# Designing an antibody Fv against an MmcQ/YjbR family DNA-binding protein

Target, from Gemmatimonadota: MSAADLPADAGPPADRNALDRVRAICLSLPEAFEQAAWGEPTFRVRKKIFAMHASAGTHHGRGRDGLWCAAPVGVQQMLVRARPDAYFIPPYVGVKGWIGIHIDAVDDAELRGLIIQSYCRIAPRKLQALVED

Starting Fv, with heavy (HC) and light (LC) chains each numbered sequentially: VH: QVQLQQPGAELVKPGASVKLSCKASGYTLFSFITNWVKQRPGQGLEWIGNIRFLWQITHYNEKFKNKATLTVDTSSSTAYMQLSSLTSDDSAVYYCANKREGPMYWGQGTLVTVSA VL: DIVMTQAAPSVPVTPGESVSISCRSSKSLTYDKGKTYLYWFLQRPGQSPQLLIYRNFNRQSGVPDRFSGSGSGTAFTLRISRVEAEDVGVYYCLQTFELRKTFGAGTKLELK

Predicted structure:
Amino acid sequence: MSAADLPADAGPPADRNALDRVRAICLSLPEAFEQAAWGEPTFRVRKKIFAMHASAGTHHGRGRDGLWCAAPVGVQQMLVRARPDAYFIPPYVGVKGWIGIHIDAVDDAELRGLIIQSYCRIAPRKLQALVED
Amino acid sequence: QVQLQQPGAELVKPGASVKLSCKASGYTLFSFITNWVKQRPGQGLEWIGNIRFLWQITHYNEKFKNKATLTVDTSSSTAYMQLSSLTSDDSAVYYCANKREGPMYWGQGTLVTVSA
Amino acid sequence: DIVMTQAAPSVPVTPGESVSISCRSSKSLTYDKGKTYLYWFLQRPGQSPQLLIYRNFNRQSGVPDRFSGSGSGTAFTLRISRVEAEDVGVYYCLQTFELRKTFGAGTKLELK
Repeated sequence: MSAADLPADAGPPADRNALDRVRAICLSLPEAFEQAAWGEPTFRVRKKIFAMHASAGTHHGRGRDGLWCAAPVGVQQMLVRARPDAYFIPPYVGVKGWIGIHIDAVDDAELRGLIIQSYCRIAPRKLQALVED
Repeated sequence: QVQLQQPGAELVKPGASVKLSCKASGYTLFSFITNWVKQRPGQGLEWIGNIRFLWQITHYNEKFKNKATLTVDTSSSTAYMQLSSLTSDDSAVYYCANKREGPMYWGQGTLVTVSA
Repeated sequence: DIVMTQAAPSVPVTPGESVSISCRSSKSLTYDKGKTYLYWFLQRPGQSPQLLIYRNFNRQSGVPDRFSGSGSGTAFTLRISRVEAEDVGVYYCLQTFELRKTFGAGTKLELK
């Protein structure tokens, strides 16, 4: 399917795919880079992962792309309870308090805030200072 | 339109504490760091610290680490700074300032006067 | 900590003149040839500070184009062309290169 299947309008692009949205944010962060792991894009700073893209088949997996981000313990539970349409406990890293995000359920401002928080939890303090909100 | 509302003045006694508020309007939950800045009469600006709104992650100027405590109430979009053990050196205007995706907005400032 | 130095505490000016305000940092504020983490603010008498320039080269929306930032590394300049009476006040630079942010001491722009 192509952009020709969408109505012509003046609104913001609604058809950007989930990974393109994630890449635009993650790769804008100081020293961030993308590296595949287990067939999925991961986003790293100083070799540590701060965000992991997860293809369909996640906990809520009905063809929805997910992003797994670090978060403090307690924030994971709060987000999942408040917005189960958007947030879930990811496999493997969920026990460490990471949050799973259904990317299609959040706008770019919310996605950016979540990614920046994960980055700042993982990155050295010098690099955290360079992040522009 | 983003606006930051601070009370105009607080008169407090030495040794007491005061909790200053900075209420934001016209913004979203996830994209906010509130900075706090001190200015004594006739003097320059001094950065106190900041707090990231959603995660409540704080960074402090070491000078203020034992003086100021930064918190937020996300349900009311309000940032708070508590100043403890007040002395005359704490008499100043205290500003909050928030950056939102480019523009930076400042509150009007709260004049804290510490007087016996 | 990064020390920010504004060597001139005041600068006299006649309306219509151009003026430059200097700020120096004790360390480079440019990361890896990328962004420069320097900000300029104006505080008019009796008012809160107002952001003029972010990341050294960018005017905040609503700031006239007669304000511009320049410099690199550790030496920075705010230029004000065709100064107007409304431009009087104290100008501060701020570094955000480190988690502990620091302001310069300020430079007061005064009418002659």

All structures and changes in binding described here are computed, not measured.

## Step 1: LC Y37R

LC Y37, in CDR-L1, contacts target L130 and E132 and hydrogen-bonds to the L130 backbone. What does arginine do here?

Predicted binding is essentially unchanged, so the starting design remains the incumbent. Arginine keeps those contacts and adds a salt bridge to E132. Other interactions shift, including the loss of HC E101's backbone hydrogen bond to target D133, so gains and losses may cancel.

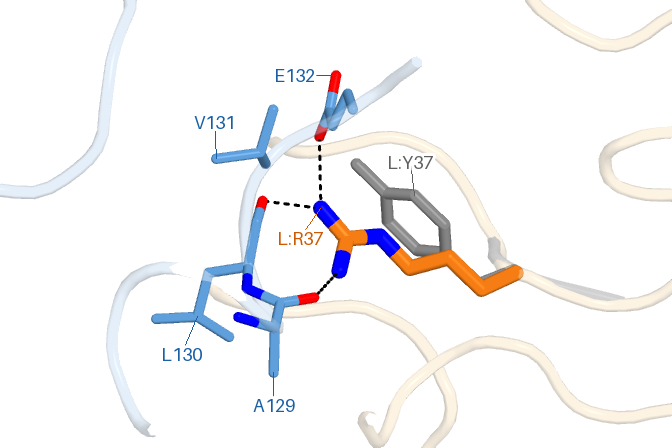
LC Y37R near target L130 and E132, with the old binder laid onto the new pose, the old side chain gray, the new one orange and target residues blue. The close-ups each come from a single predicted structure, whose polar contacts are dashed; the text goes by what most predictions agree on, which may be fewer bonds.

## Step 2: HC I33V, LC T96V and LC L99V

HC I33 rests against target D133, LC T96 grazes target A129, and LC L99 meets target R125, Q128 and A129. How do three valines compare?

The design is predicted to bind more tightly and becomes the incumbent. HC V33 and LC V96 hardly reach the target, and LC V99 retains only R125, but HC W55 picks up target A70 and S118. Smaller side chains may let the Fv settle differently, though no single replacement can be credited.

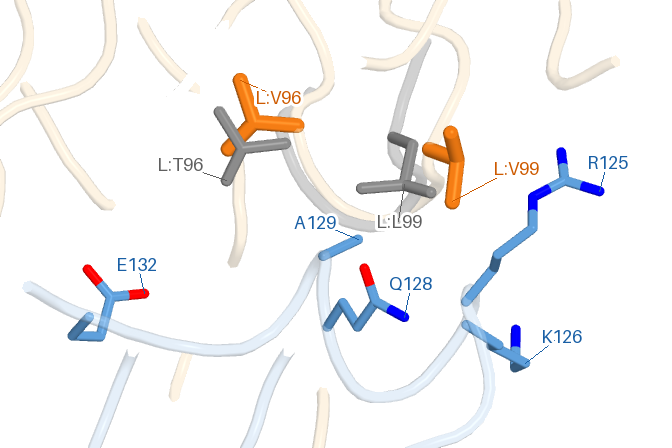
LC L99V and T96V with target R125, Q128 and A129.

## Step 3: HC T34S and LC F97Y

HC T34 has no lasting contact with the target, while LC F97, in CDR-L3, lies against target L130. What follows from serine and tyrosine?

The pair is predicted to be tolerated, and the incumbent stays. HC S34 remains off the interface, and LC Y97 adds target K126. The retained ring probably does the same job against L130.

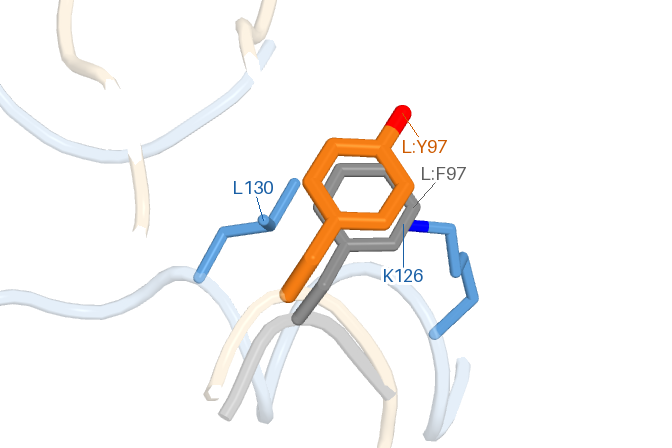
LC F97Y with target K126 and L130.

## Step 4: HC R52I, HC R100K and LC E98Y

HC R52, in CDR-H2, contacts target Q117 and C120 and forms a salt bridge with D133. HC R100 skims target D133, and LC E98 skims target A129. What happens when all three change?

The result is a large predicted loss, and the replacements are dropped. The complex cannot be modelled reliably, so no new contacts can be read. Isoleucine cannot form the salt bridge, a plausible cause that this step does not isolate.

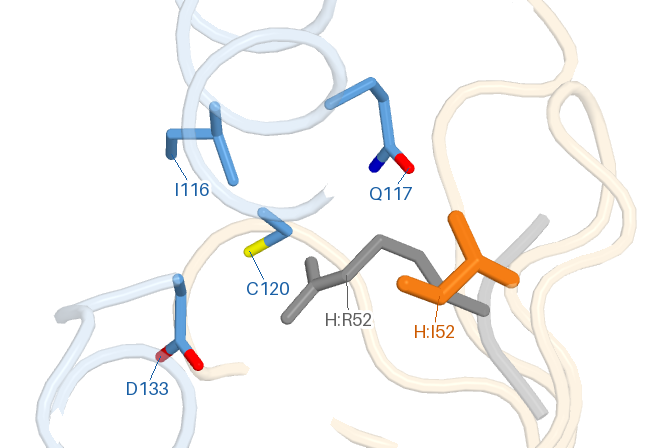
HC R52I with target Q117, C120 and D133.

## Step 5: LC E98M

LC E98 makes only glancing contact with target A129. How does methionine fare?

The modelled interaction gets weaker, so glutamate stays. Methionine is just as peripheral, while HC W55 loses target A70 and S118 and LC Y31 loses target P30. The local contacts do not explain the loss.

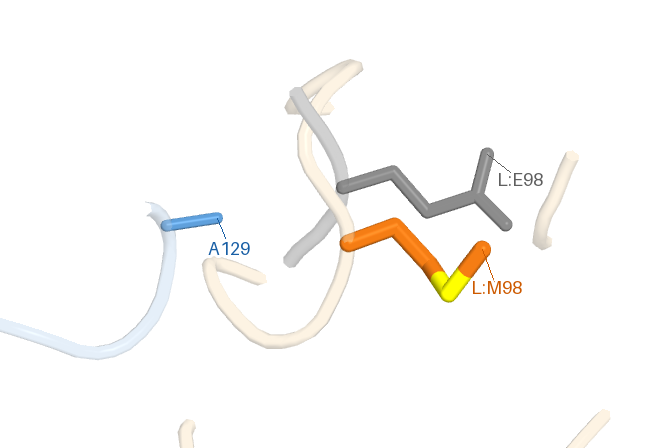
LC E98M beside target A129.

## Step 6: LC Y37F and LC V96T

LC Y37 contacts target L130 and hydrogen-bonds to its backbone, and LC V96 brushes target A129. What comes of removing the tyrosine hydroxyl and restoring threonine?

There is a predicted gain, and both replacements enter the incumbent. LC F37 gives up the hydrogen bond but touches both L130 and target E132, while LC T96 stays marginal. LC K35 gains a salt bridge to E132, and HC I57 reaches target Q117. These contacts may outweigh the lost bond, although the replacements' shares are unknown.

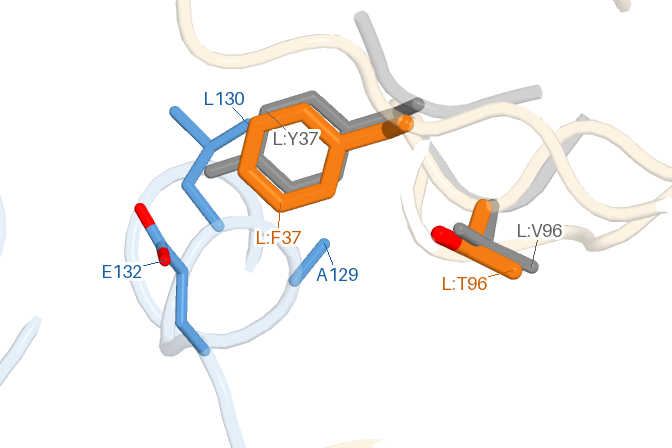
LC Y37F and V96T with target A129, L130 and E132.

## Step 7: HC K99L, LC F37Y and LC R55N

HC K99, in CDR-H3, touches target D133. LC F37 meets target L130 and E132, and LC R55, in CDR-L2, forms a salt bridge with E132. What is the combined effect of replacing them?

This variant is predicted to bind more weakly and is set aside. HC L99 scarcely reaches D133, LC Y37 regains its bond to the L130 backbone, and LC N55 offers E132 a hydrogen bond in place of the salt bridge. Removing positive charge beside the target's acidic tail is a likely contributor.

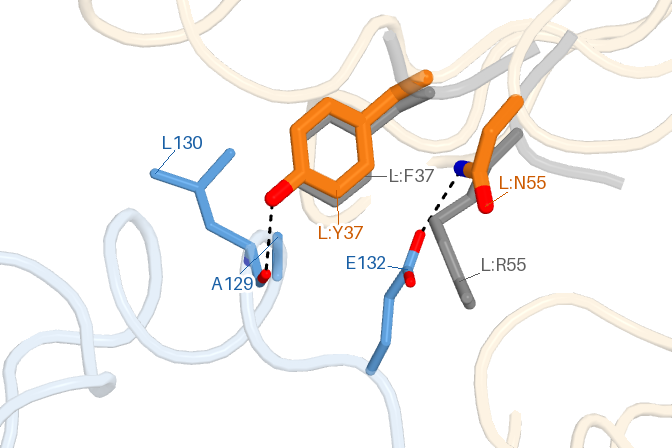
LC F37Y and R55N with target L130 and E132.

## Step 8: HC S31N

HC S31, in CDR-H1, lightly brushes target G113, Q117 and D133. Does asparagine make a difference?

Predicted binding holds level, and serine is kept. Asparagine settles against G113 without a new hydrogen bond, apparently too little to matter.

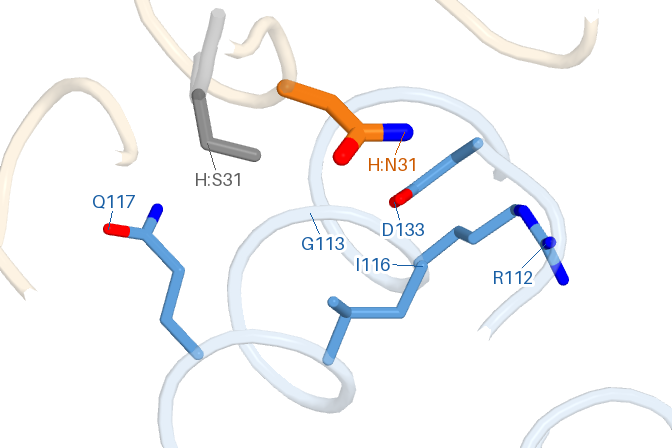
HC S31N with target G113, Q117 and D133.

## Step 9: HC W55F

HC W55, in CDR-H2, covers target A70, A71, P72, V75, Q117 and S118, and its backbone hydrogen-bonds to Q117. How does a smaller ring compare?

The replacement is predicted to be advantageous and joins the incumbent. Phenylalanine trades A70 and S118 for target L114 and keeps the rest. HC F30 also reaches target L79, and HC R52 reaches target C120. The compact ring probably fits this largely hydrophobic patch better, letting its neighbours close in.

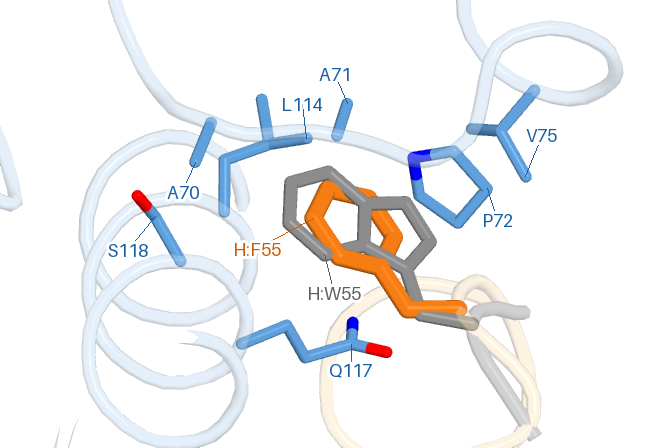
HC W55F among target A71, P72, V75, L114 and Q117.

## Step 10: LC E98Y

LC E98 still only grazes target A129. What does tyrosine do on its own?

It is predicted to be tolerated, leaving the incumbent in place. Tyrosine likewise hardly meets the target. Although the background has changed, this points toward the HC replacements as the source of the predicted loss in step 4.

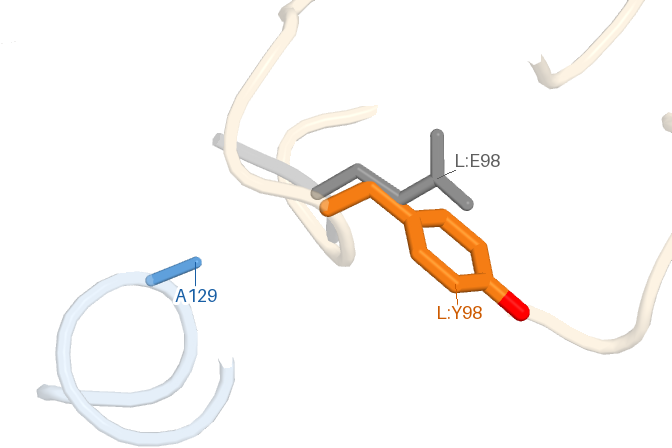
LC E98Y beside target A129.

## Step 11: LC Y31I

LC Y31, in CDR-L1, lies against target P30 and L130. What happens with isoleucine?

The modelled interaction is about as strong as before, and tyrosine stays. Isoleucine makes no persistent target contact, which suggests that the ring's contacts contribute little.

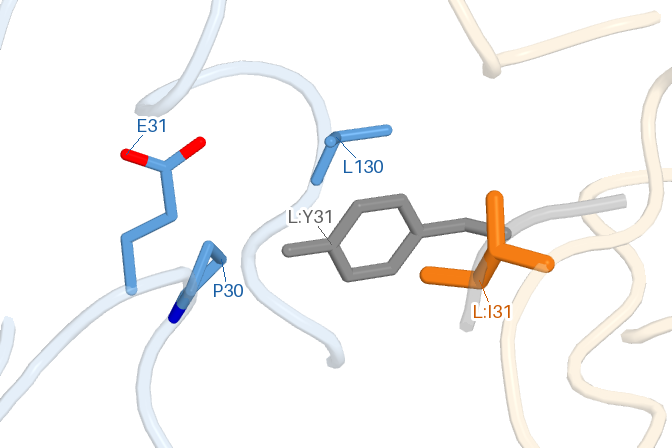
LC Y31I near target P30 and L130.

## Step 12: HC V33D, HC K99S and LC Y31F

HC V33 skims target D133, while HC K99 touches that residue and hydrogen-bonds to its backbone. LC Y31 meets target P30 and L130. How does this trio fare?

The combination is predicted to be damaging and is discarded. LC F31 preserves the ring contacts, but HC S99 loses hold of the target and HC D33 puts a negative charge near D133. Repulsion and the missing lysine are both plausible causes.

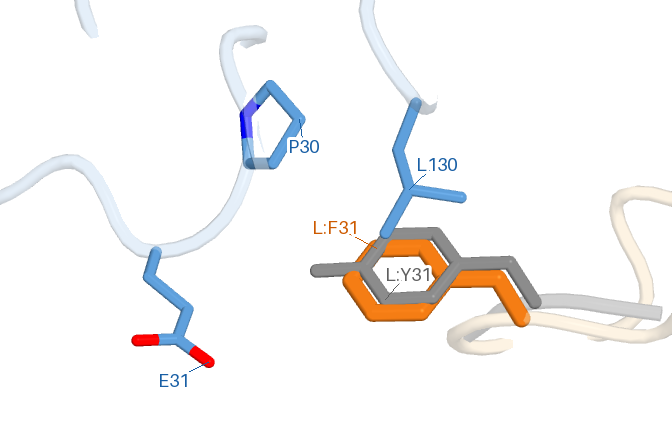
LC Y31F with target P30 and L130.

## Step 13: HC R52V

HC R52 contacts target Q117 and C120 and pairs with the charge on D133. What does valine alone do?

The design is predicted to bind more weakly, so arginine remains. Valine retains only Q117. HC F30 also loses its backbone hydrogen bond to Q117, and HC H59 loses target Q128, despite new contacts from HC F53 and L54. Arginine's reach and charge both appear useful.

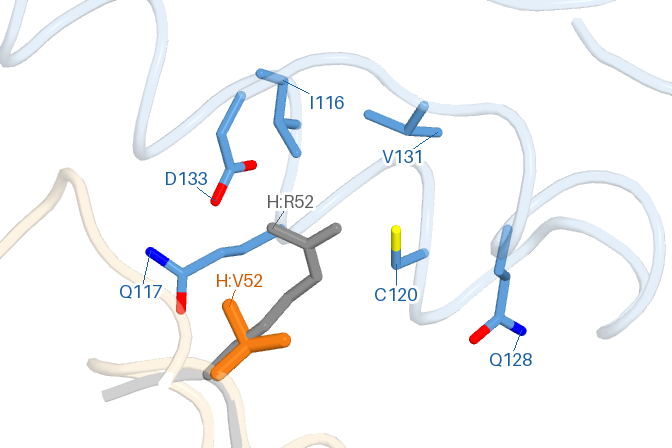
HC R52V with target Q117, C120 and D133.

## Step 14: HC F55Q

HC F55 contacts target A71, P72, V75, L114 and Q117, with a backbone hydrogen bond to Q117. How does glutamine compare?

The modelled interaction gets much weaker, and phenylalanine is retained. Glutamine touches only P72 and Q117, and the backbone bond disappears. HC F30 loses L114 and its own bond to Q117. A flexible polar side chain probably cannot fill the hydrophobic patch or steady the surrounding contacts.

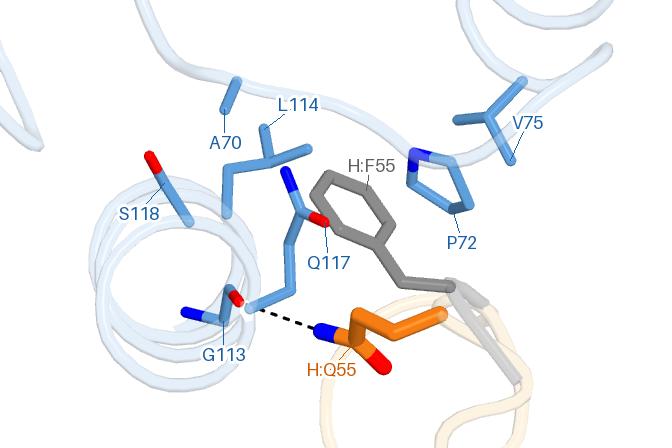
HC F55Q with target P72, V75, L114 and Q117.

## Step 15: HC T28S and HC F30I

In CDR-H1, HC T28 makes no regular target contact. HC F30 meets target L79, E110 and L114 and bonds to Q117 through its backbone. What do serine and isoleucine change?

Predicted binding is much the same, and the incumbent stands. HC S28 stays clear of the target, while HC I30 keeps everything except L79. A branched hydrophobic side chain seems sufficient here.

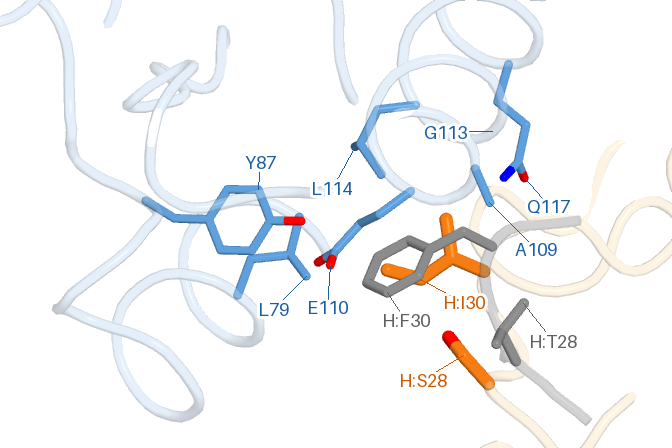
HC F30I and T28S with target L79, E110, L114 and Q117.

## Step 16: HC F30Y, HC R52Q and LC E98V

HC F30 contacts target L79, E110 and L114. HC R52 contacts target Q117 and C120 and forms the D133 salt bridge, and LC E98 brushes target A129. What results from changing them together?

The outcome is a predicted loss, so none is adopted. HC Y30 keeps L79 and its backbone bond to Q117 but loses E110 and L114. HC Q52 keeps Q117 and C120 without the salt bridge, and LC V98 stays peripheral. Either HC replacement could be responsible.

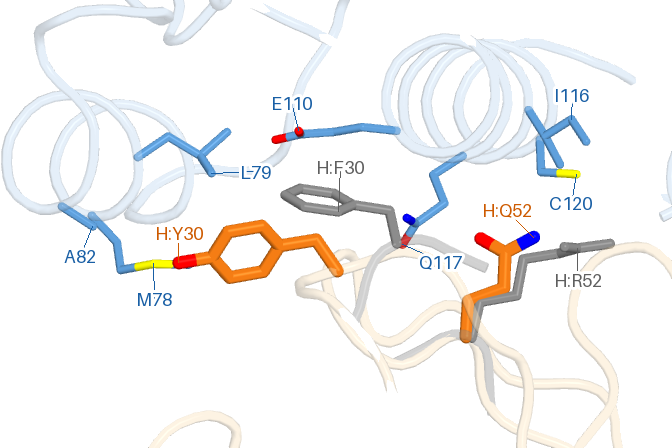
HC F30Y and R52Q with target L79, E110, Q117 and C120.

## Step 17: HC F30Q, HC F55M and LC K35Q

HC F30 and F55 both touch target L114 and bond to Q117 through their backbones, with F55 also covering A71, P72 and V75. LC K35 forms a salt bridge with target E132. How do glutamines and a methionine perform?

They are predicted to be severely damaging, and the incumbent is kept. HC Q30 disengages, HC M55 retains only P72 and Q117, and both backbone bonds vanish. LC Q35 makes a hydrogen bond to E132 instead of the salt bridge. Losing both rings probably undermines the hydrophobic contact, though the lost charge may contribute.

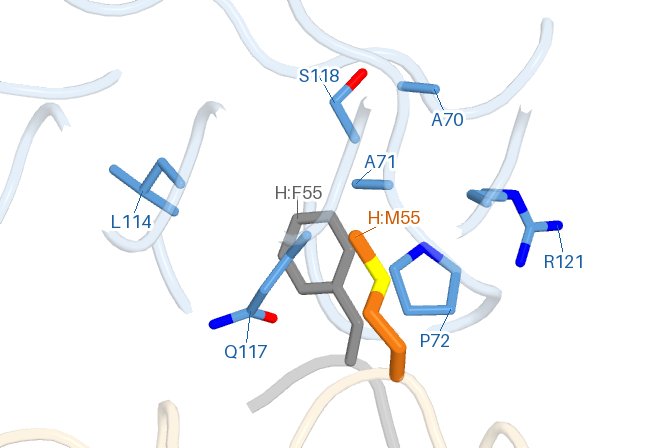
HC F55M with target A71, P72, L114 and Q117.

## The final design

The best design is the incumbent from step 9, carrying HC I33V, HC W55F, LC Y37F and LC L99V. It shows a large predicted gain over the start, and its interface is modelled with confidence.

Final sequence: VH: QVQLQQPGAELVKPGASVKLSCKASGYTLFSFVTNWVKQRPGQGLEWIGNIRFLFQITHYNEKFKNKATLTVDTSSSTAYMQLSSLTSDDSAVYYCANKREGPMYWGQGTLVTVSA VL: DIVMTQAAPSVPVTPGESVSISCRSSKSLTYDKGKTFLYWFLQRPGQSPQLLIYRNFNRQSGVPDRFSGSGSGTAFTLRISRVEAEDVGVYYCLQTFEVRKTFGAGTKLELK

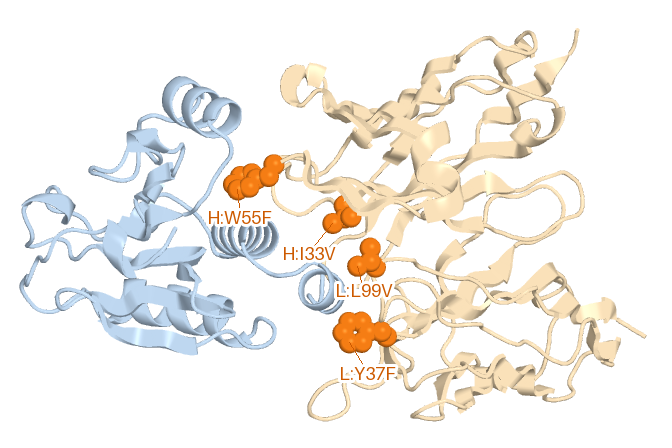
The whole final complex, with the target pale blue, the binder pale orange and side chains that differ from the start as orange spheres.

## What this target wants from a binder

The predictions favor an aromatic side chain at HC 55, preferably phenylalanine, against target A71, P72, V75 and L114. Beside it, they favor a hydrophobic residue at HC 30, with phenylalanine or isoleucine reaching target L114. The backbones of HC F30, L54 and F55 all hydrogen-bond to target Q117.

They also favor positive charge around the target's acidic tail. The clearest case is HC R52, paired with target D133. HC K99 near D133, and LC K35 and R55 at target E132, look useful but were only replaced in combinations. The final model also pairs HC E101 with target R112, a contact no replacement tests.

Target L130 is met by rings at LC 37 and 97, although arginine at LC 37 is tolerated. LC 31 and HC 31 appear more forgiving, while peripheral LC 98 accepts tyrosine but not methionine.

The predictions argue against a flexible polar side chain at HC 55 and a neutral one at HC 52. Less certainly, they argue against removing the other positive charges or placing an acidic residue near target D133.